User: How does a small protein grip a surface where positively charged side chains and threonine hydroxyls surround an exposed methionine and tyrosine? The target is the transcriptional regulator BlaI from Mycobacterium tuberculosis, and the binder is a 74-residue minibinder.

Target sequence: MAKLTRLGDLERAVMDHLWSRTEPQTVRQVHEALSARRDLAYTTVMTVLQRLAKKNLVLQIRDDRAHRYAPVHGRDELVAGLMVDALAQAEDSGSRQAALVHFVERVGADEADALRRALAELEAGHGNRPPAGAATET

Starting binder: MIYRVTLEIVDDDGEVETIILDFAEIIEKTDDVIILDNPEVTIKFRKKKDTDYWYLKDGDNTEYFKLEDIKEEE

Predicted structure:
Amino acid sequence: MAKLTRLGDLERAVMDHLWSRTEPQTVRQVHEALSARRDLAYTTVMTVLQRLAKKNLVLQIRDDRAHRYAPVHGRDELVAGLMVDALAQAEDSGSRQAALVHFVERVGADEADALRRALAELEAGHGNRPPAGAATET
Amino acid sequence: MIYRVTLEIVDDDGEVETIILDFAEIIEKTDDVIILDNPEVTIKFRKKKDTDYWYLKDGDNTEYFKLEDIKEEE
């Protein structure tokens, strides 16, 4: 419980900051940004950033005098990955389908419309998949 | 002289995590105290008596770690 809450809350705050910036950030920059709303030690922020890097959620970039951190993926891609991971917890295909129905029932009309559009675009792209044994792919 | 300091933290569940403090200058290093400085932060670690552990106070919390390695960087 405490580990999951801590990973969700503080790690998300760190990721939110990184996603709001166009440049890779140092530990100090993240610490200063988050300290307006949280009582955080520098070493706590450093630990979280290194943990996120081990999870491949941020890229650590060696600079001359400090490591800098940038997100590996954009916010949308991370959220999509978490949704896929959560869905994978279902025991079988039937359970995954039931979970998807419940998810769709809980989203608002705007998200439902966006999902419908996304599925239509995906089907158009998949319809062009070459048959087995097709000519060279690169 | 610039150093890479490798720390080992063990959480309440006994899980081990390695943390790296890079670009560190050693301001003080005695049997009881290590003070490290880099362009971003100055950190003071205190030795837990009769153990291999060092500790850092974070508000009311105390974090314990082992000092695994101090290596010179170029």
């Amino acid at each position: 419980m405490a580990k999951l809450t801590r990973l969700g809350d503080l790690e998300r705050a760190v990721m939110d900051h990184l996603w709001s910036r166009t440049e890779p950030q140092t530990v100090r920059q993240v610490h200063e940004a988050l300290s307006a709303r949280r009582d955080l030690a520098y070493t706590t922020v450093m630990t979280v950033l290194q943990r996120l890097a081990k999870k491949n959620l941020v890229l650590q970039i060696r600079d001359d005098r400090a490591h800098r951190y940038a997100p590996v993926h954009g916010r949308d891609e991370l959220v999509a990955g978490l949704m896929v991971d959560a869905l994978a917890q279902a025991e079988d295909s039937g359970s995954r389908q039931a979970a998807l129905v419940h998810f769709v029932e809980r989203v608002g009309a705007d998200e439902a419309d966006a999902l419908r559009r996304a599925l239509a675009e995906l089907e158009a792209g998949h319809g062009n998949r070459p048959p087995a044994g097709a000519a060279t792919e690169t | 002289m610039i150093y890479r300091v490798t720390l080992e933290i063990v959480d309440d569940d006994g899980e081990v995590e390695t943390i790296i403090l890079d670009f560190a200058e050693i301001i003080e290093k005695t049997d009881d105290v290590i003070i490290l400085d880099n362009p971003e932060v100055t950190i003071k670690f205190r030795k837990k008596k009769d153990t291999d552990y060092w500790y850092l106070k974070d508000g009311d919390n105390t974090e314990y770690f082992k000092l695994e390695d101090i290596k010179e960087e170029e």

Advisor: It has to cover the nonpolar groups while finding partners for the polar ones it shields from water. The structures described here, like every gain, loss and tie, are computational estimates rather than measurements. Each candidate is built on and compared with the baseline, the best design so far. Residues belong to the binder unless marked as the target's.

User: What does I43L do?

Advisor: I43L is predicted to boost binding and enters the baseline. On strand 4, Ile43 rests against the target's helical Tyr42 and Thr43, while leucine keeps only the threonine contact. Moving the side chain's branch outward may ease the fit, but the contacts alone don't explain the gain.

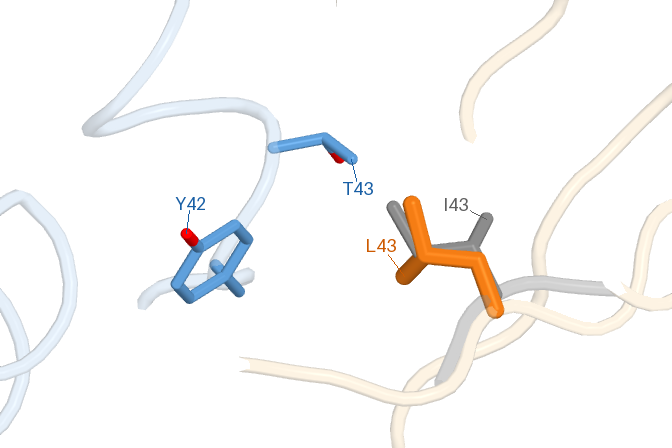
I43L beside target Tyr42 and Thr43, with the old side chain gray, the new one orange and target residues blue. Each close-up shows one of several predicted models, with close polar atoms joined by dashes; the text goes by what most predictions agree on, which may be fewer bonds.

User: And D22Y?

Advisor: D22Y scores far below the baseline and is dropped. Asp22, on strand 2, lies against target His67 and hydrogen-bonds to it. Tyrosine yields no reliable model of the complex, which suggests that a bulky, neutral ring cannot replace the compact carboxylate.

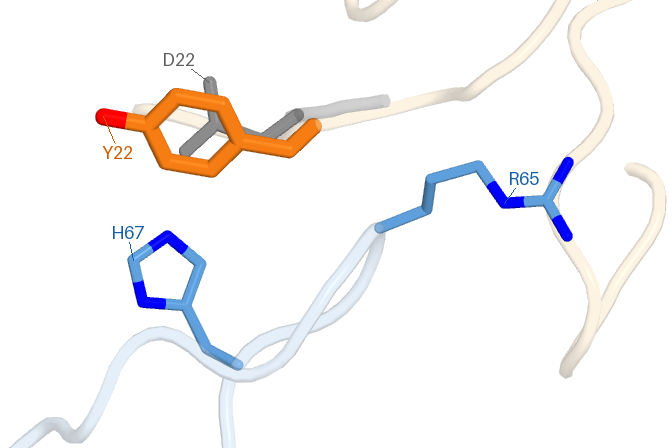
D22Y with target Arg65 and His67.

User: What about I19T, I20D and L21F together?

Advisor: This candidate scores slightly above the baseline, so all three strand 2 substitutions carry forward. Thr19 keeps isoleucine's contact with target Thr47 and adds a hydrogen bond to target Gln50. Position 20 bonds to that glutamine through its backbone, before and after. Phe21 settles against target Met46, which leucine only grazes in the baseline. Either the hydroxyl or the pairing of ring and sulfur could help, but neither is tested alone.

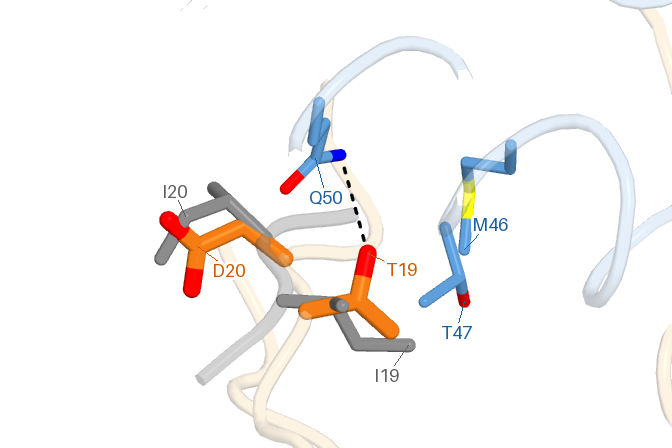
I19T and I20D near target Met46, Thr47 and Gln50.

User: How do F23D and D58Y fare?

Advisor: The pair is predicted to diminish binding and is set aside. Phe23, on strand 2, spreads across the target's Arg62, Arg65, Ala66 and His67. Aspartate contacts only the arginines, forming a salt bridge with the first. On strand 5, Tyr58 extends aspartate's contact with target Ala41 to target Asp39 and Leu40. Meanwhile Glu40 loses some contact with target Thr26 and Arg28, so the new interactions may come at the expense of the overall fit.

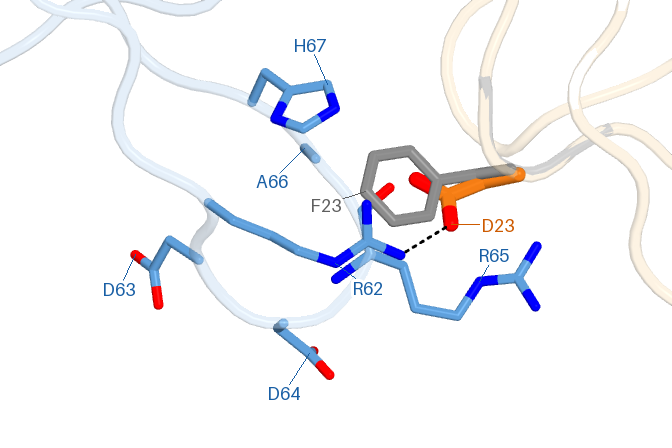
F23D beside the target stretch from Arg62 to His67.

User: What happens with F23Y alone?

Advisor: It scores level with the baseline, and Phe23 stays. Tyrosine still covers the target's Arg65, Ala66 and His67, though it loses target Arg62. The added hydroxyl appears to bring no net benefit.

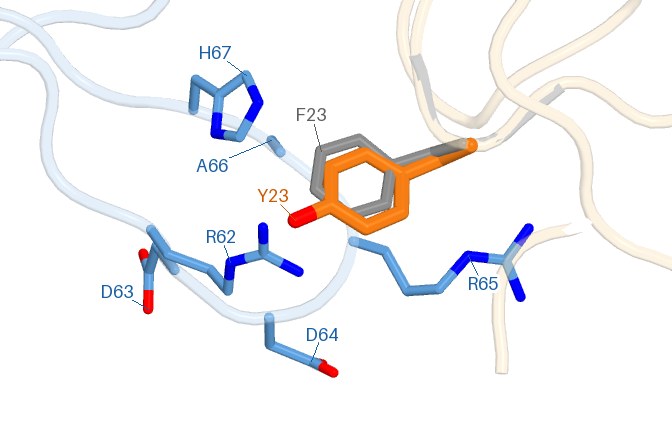
F23Y with target residues Arg62 through His67.

User: And D20V, F23S and E40Y?

Advisor: This candidate is predicted to bind far more weakly and is not kept. Its placement is too uncertain to read new contacts. In the baseline, the loop residue Glu40 hydrogen-bonds to target Thr26, Tyr42 and the backbone of target Arg28. Losing that network is a plausible cause, although the Phe23 ring and the Asp20 charge disappear too.

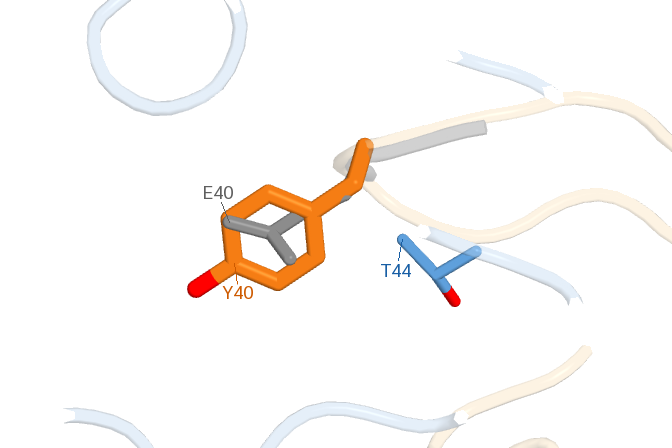
E40Y near target Thr44, with the old binder laid onto the new pose.

User: What do F23G and W54F do?

Advisor: Predicted binding is essentially unchanged, so neither is adopted. Gly23 gives up the ring's packing but makes a backbone hydrogen bond to target Arg65, which Ile2 now touches as well. Position 54, on strand 5, has no lasting target contact with either side chain. Despite its broad footprint, Phe23 seems replaceable.

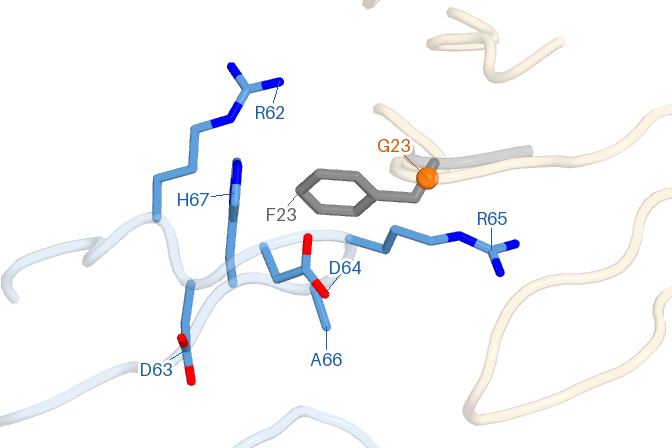
F23G alongside target Arg62 through His67.

User: How about E40T with L43I?

Advisor: Together they score far below the baseline, which stands. No dependable bound arrangement emerges. L43I undoes the earlier gain beside target Thr43, but isoleucine is compatible with the starting complex, so suspicion falls mainly on E40T. Threonine is uncharged and probably too short to reach glutamate's partners.

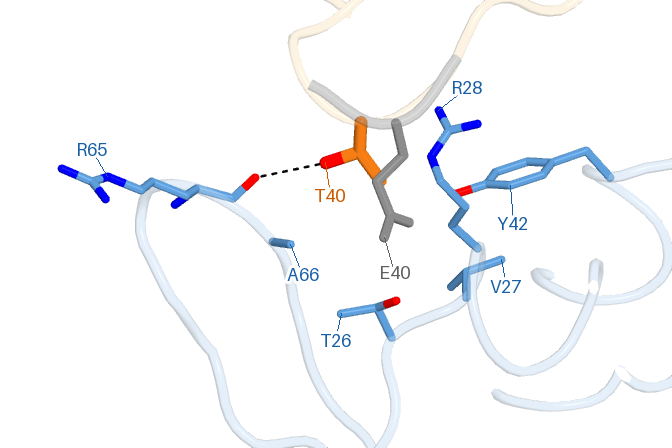
E40T among target Thr26, Arg28, Tyr42 and Ala66.

User: What does D58G change?

Advisor: D58G ties with the baseline and is not carried forward. Asp58 touches target Ala41, whereas glycine has no persistent partner. That contact apparently contributes little, or shifts elsewhere make up for it.

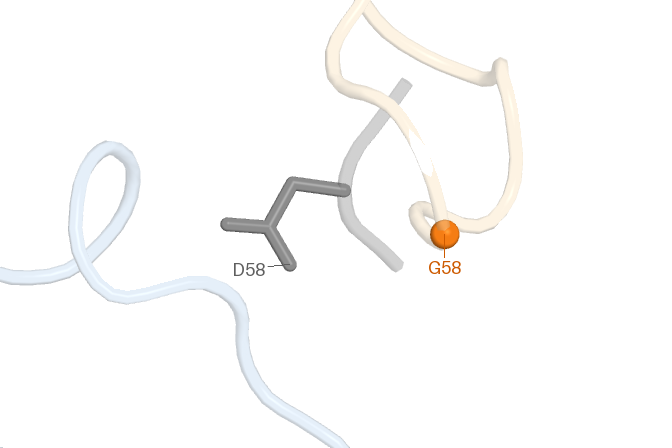
D58G with the old binder laid onto the new pose and no target residue close enough to draw.

User: And I9H, T18E and D22Y?

Advisor: These are predicted to diminish binding sharply, and all are discarded. In the baseline, Ile9 on strand 1 and Thr18 on strand 2 only brush target Thr47 and Lys54, respectively. The new complex cannot be modelled with confidence. D22Y, which removes the carboxylate beside target His67, does similar damage alone and could account for the result.

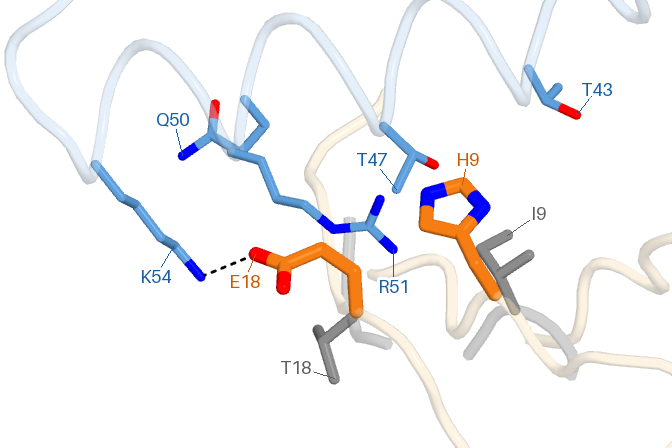
T18E and I9H near target Thr47, Arg51 and Lys54.

User: What about E8L and T19V?

Advisor: The candidate scores about the same, leaving the baseline in place. Position 8, on strand 1, makes no steady contact either way. Val19 keeps the packing against target Thr47 and touches target Gln50 in place of hydrogen-bonding to it. Valine and threonine are similar in shape, so the hydroxyl looks optional.

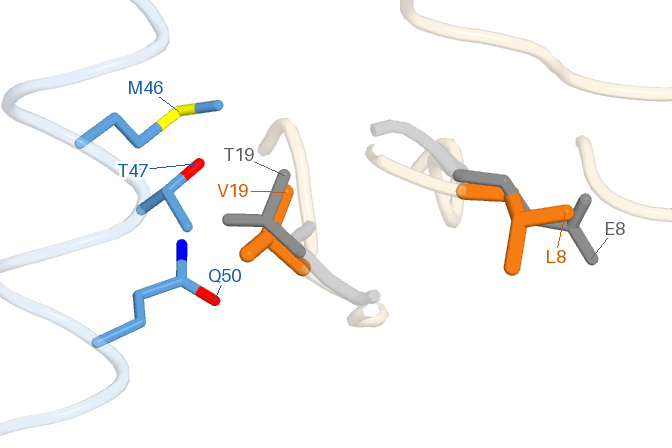
T19V and E8L, with target Met46, Thr47 and Gln50.

User: How do F23T and E40M compare?

Advisor: They score far below the baseline and are rejected. There is no trustworthy pose to inspect. Since position 23 can lose its ring without a clear penalty, Met40 is the likelier cause. Methionine has roughly glutamate's reach but lacks the oxygens that accept hydrogen bonds around target Thr26, Arg28 and Tyr42.

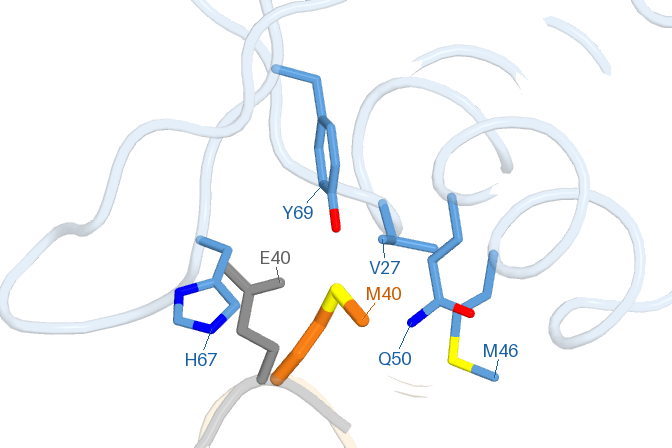
E40M near target Val27, Met46 and His67, with the old binder laid onto the new pose.

User: What comes of D20Y, V41F and E63T?

Advisor: This combination is predicted to bind more weakly, so the baseline holds. Tyr20 loses the backbone bond to target Gln50 and only skims target Met46. In the loop, Phe41 extends valine's contact with target Tyr42 to target Arg28 and His31. On strand 6, Thr63 loses glutamate's hydrogen bond to target Thr43. The salt bridge from Glu17 to target Arg51 also goes, as do Thr19's contacts. The larger rings may displace strand 2, though no single substitution can be blamed.

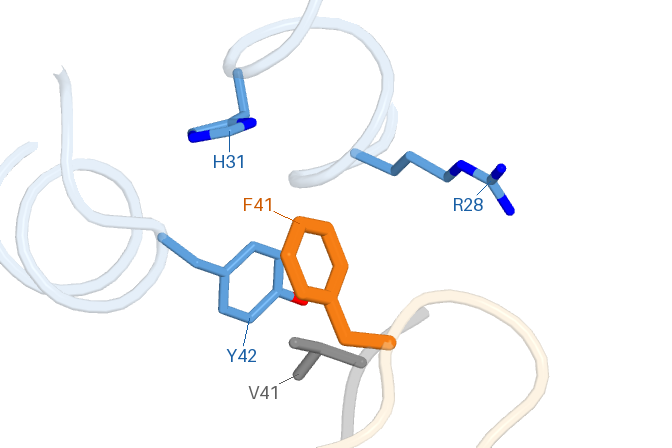
V41F with target Arg28, His31 and Tyr42.

User: And P39G with E63Y?

Advisor: This candidate is predicted to bind more tightly and becomes the baseline. Pro39 leans on target Arg65, whereas Gly39 makes a backbone hydrogen bond to target Arg28, perhaps because glycine lets the loop adjust. Tyr63 retains glutamate's packing and hydrogen bonding with target Thr43 and also bonds to that residue's backbone. Elsewhere, Thr18 gains hydrogen bonds to target Lys54. Either substitution, or both, could supply the gain.

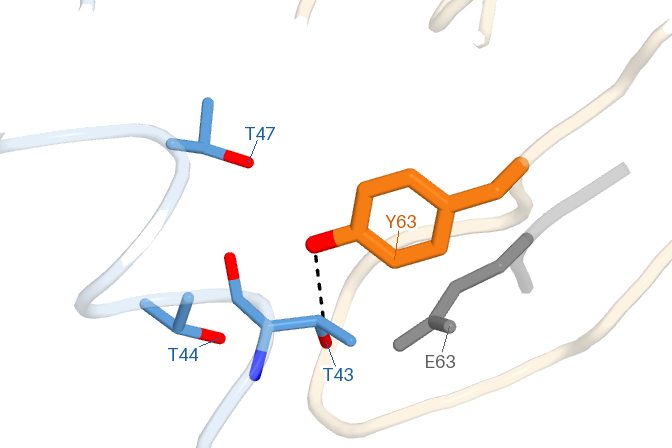
E63Y beside target Thr43, Thr44 and Thr47.

User: What do E17K, F23N and E40F do?

Advisor: They are predicted to diminish binding greatly, and none is retained. The binder finds no convincing position on the target. Lys17, on strand 2, reverses the charge that pairs with target Arg51, and Phe40 cannot make glutamate's side-chain hydrogen bonds. Both seem likelier causes than the loss of the Phe23 ring.

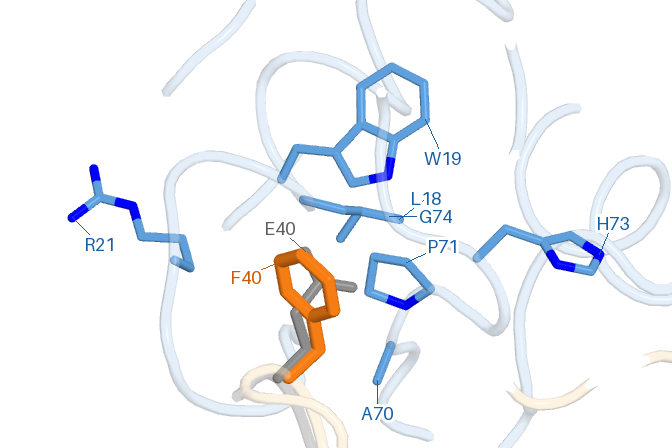
E40F near target Trp19, Pro71 and His73, with the old binder laid onto the new pose.

User: How about D37Q and V41H?

Advisor: The pair scores far below the baseline and is left out. Asp37, on strand 3, has no stable target contact, while Val41 sits against target Tyr42. A larger, more polar histidine might disturb that packing and the neighbouring Glu40, but the modelled complex is too uncertain to confirm this or to clear D37Q.

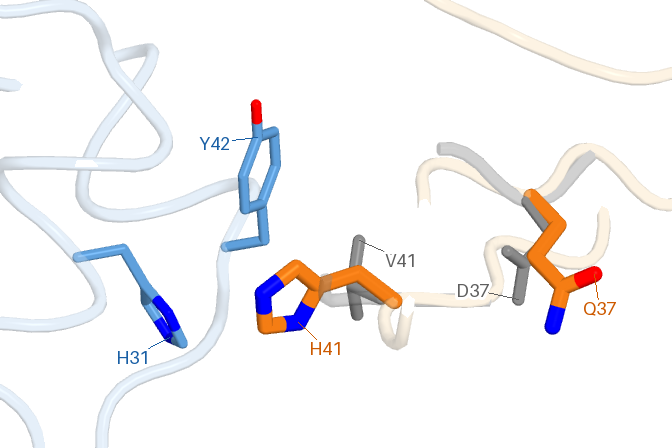
V41H and D37Q with target His31 and Tyr42, the old binder laid onto the new pose.

User: And T19V, F23N and E74Q?

Advisor: They score on a par with the baseline, which is kept. Val19 still touches target Thr47 but loses the hydrogen bond to target Gln50. Asn23 trades ring packing for a hydrogen bond to the backbone of target Asp63. At the binder's tail, Gln74 replaces a salt bridge to target Arg62 with a backbone hydrogen bond. These exchanges appear to be minor or to balance out.

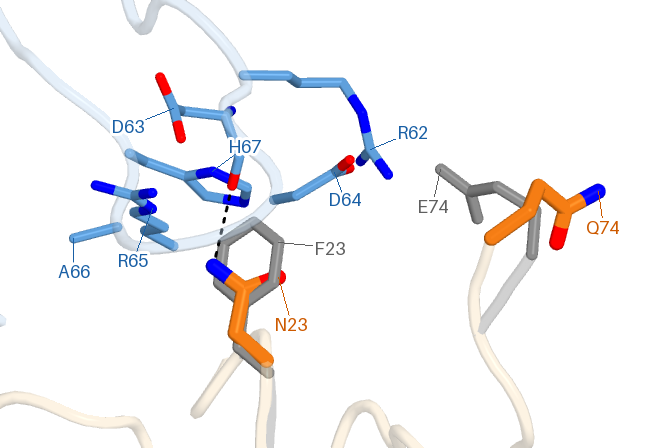
F23N and E74Q beside target Arg62 through His67.

User: Which design is best overall?

Advisor: It is the one carrying I19T, I20D, L21F, P39G, I43L and E63Y. It scores far above the starting binder, and its interface is predicted with confidence.

Final binder: MIYRVTLEIVDDDGEVETTDFDFAEIIEKTDDVIILDNGEVTLKFRKKKDTDYWYLKDGDNTYYFKLEDIKEEE

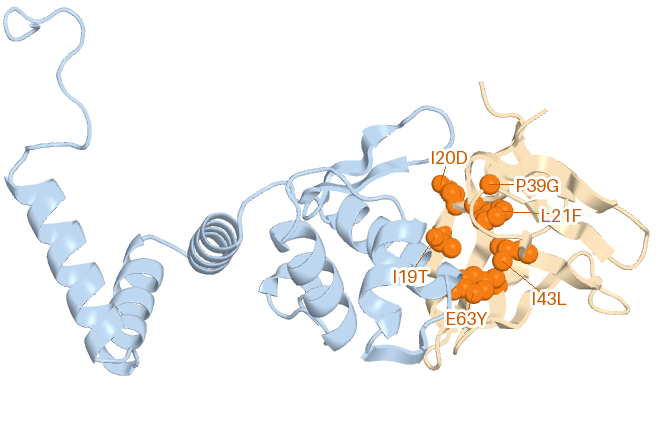
The whole final complex, with the target pale blue, the binder pale orange and side chains that differ from the start as orange spheres.

User: So what does this target want from a binder?

Advisor: The predictions favor a loop that presents glutamate at position 40 to the target's Thr26, Arg28 and Tyr42, flanked by glycine at 39 and a small nonpolar valine at 41. Against target Thr43, they favor leucine at 43 and tyrosine at 63, although Tyr63 and Gly39 are supported only as a pair.

Along strand 2, the preferred arrangement has Glu17 opposite target Arg51, a small branched residue at 19 on target Thr47, the backbone of Asp20 bonded to target Gln50, Phe21 on target Met46 and Asp22 at target His67. Of these, only Asp22 is tested by a lone substitution. Position 23 accepts quite different side chains, and position 58 can do without one.

The predictions argue against tyrosine at 22 and against replacing Glu40: every candidate lacking that glutamate scores far below its baseline, though each has other substitutions too. With less certainty, they also disfavor rings at 41 and a positive charge at 17.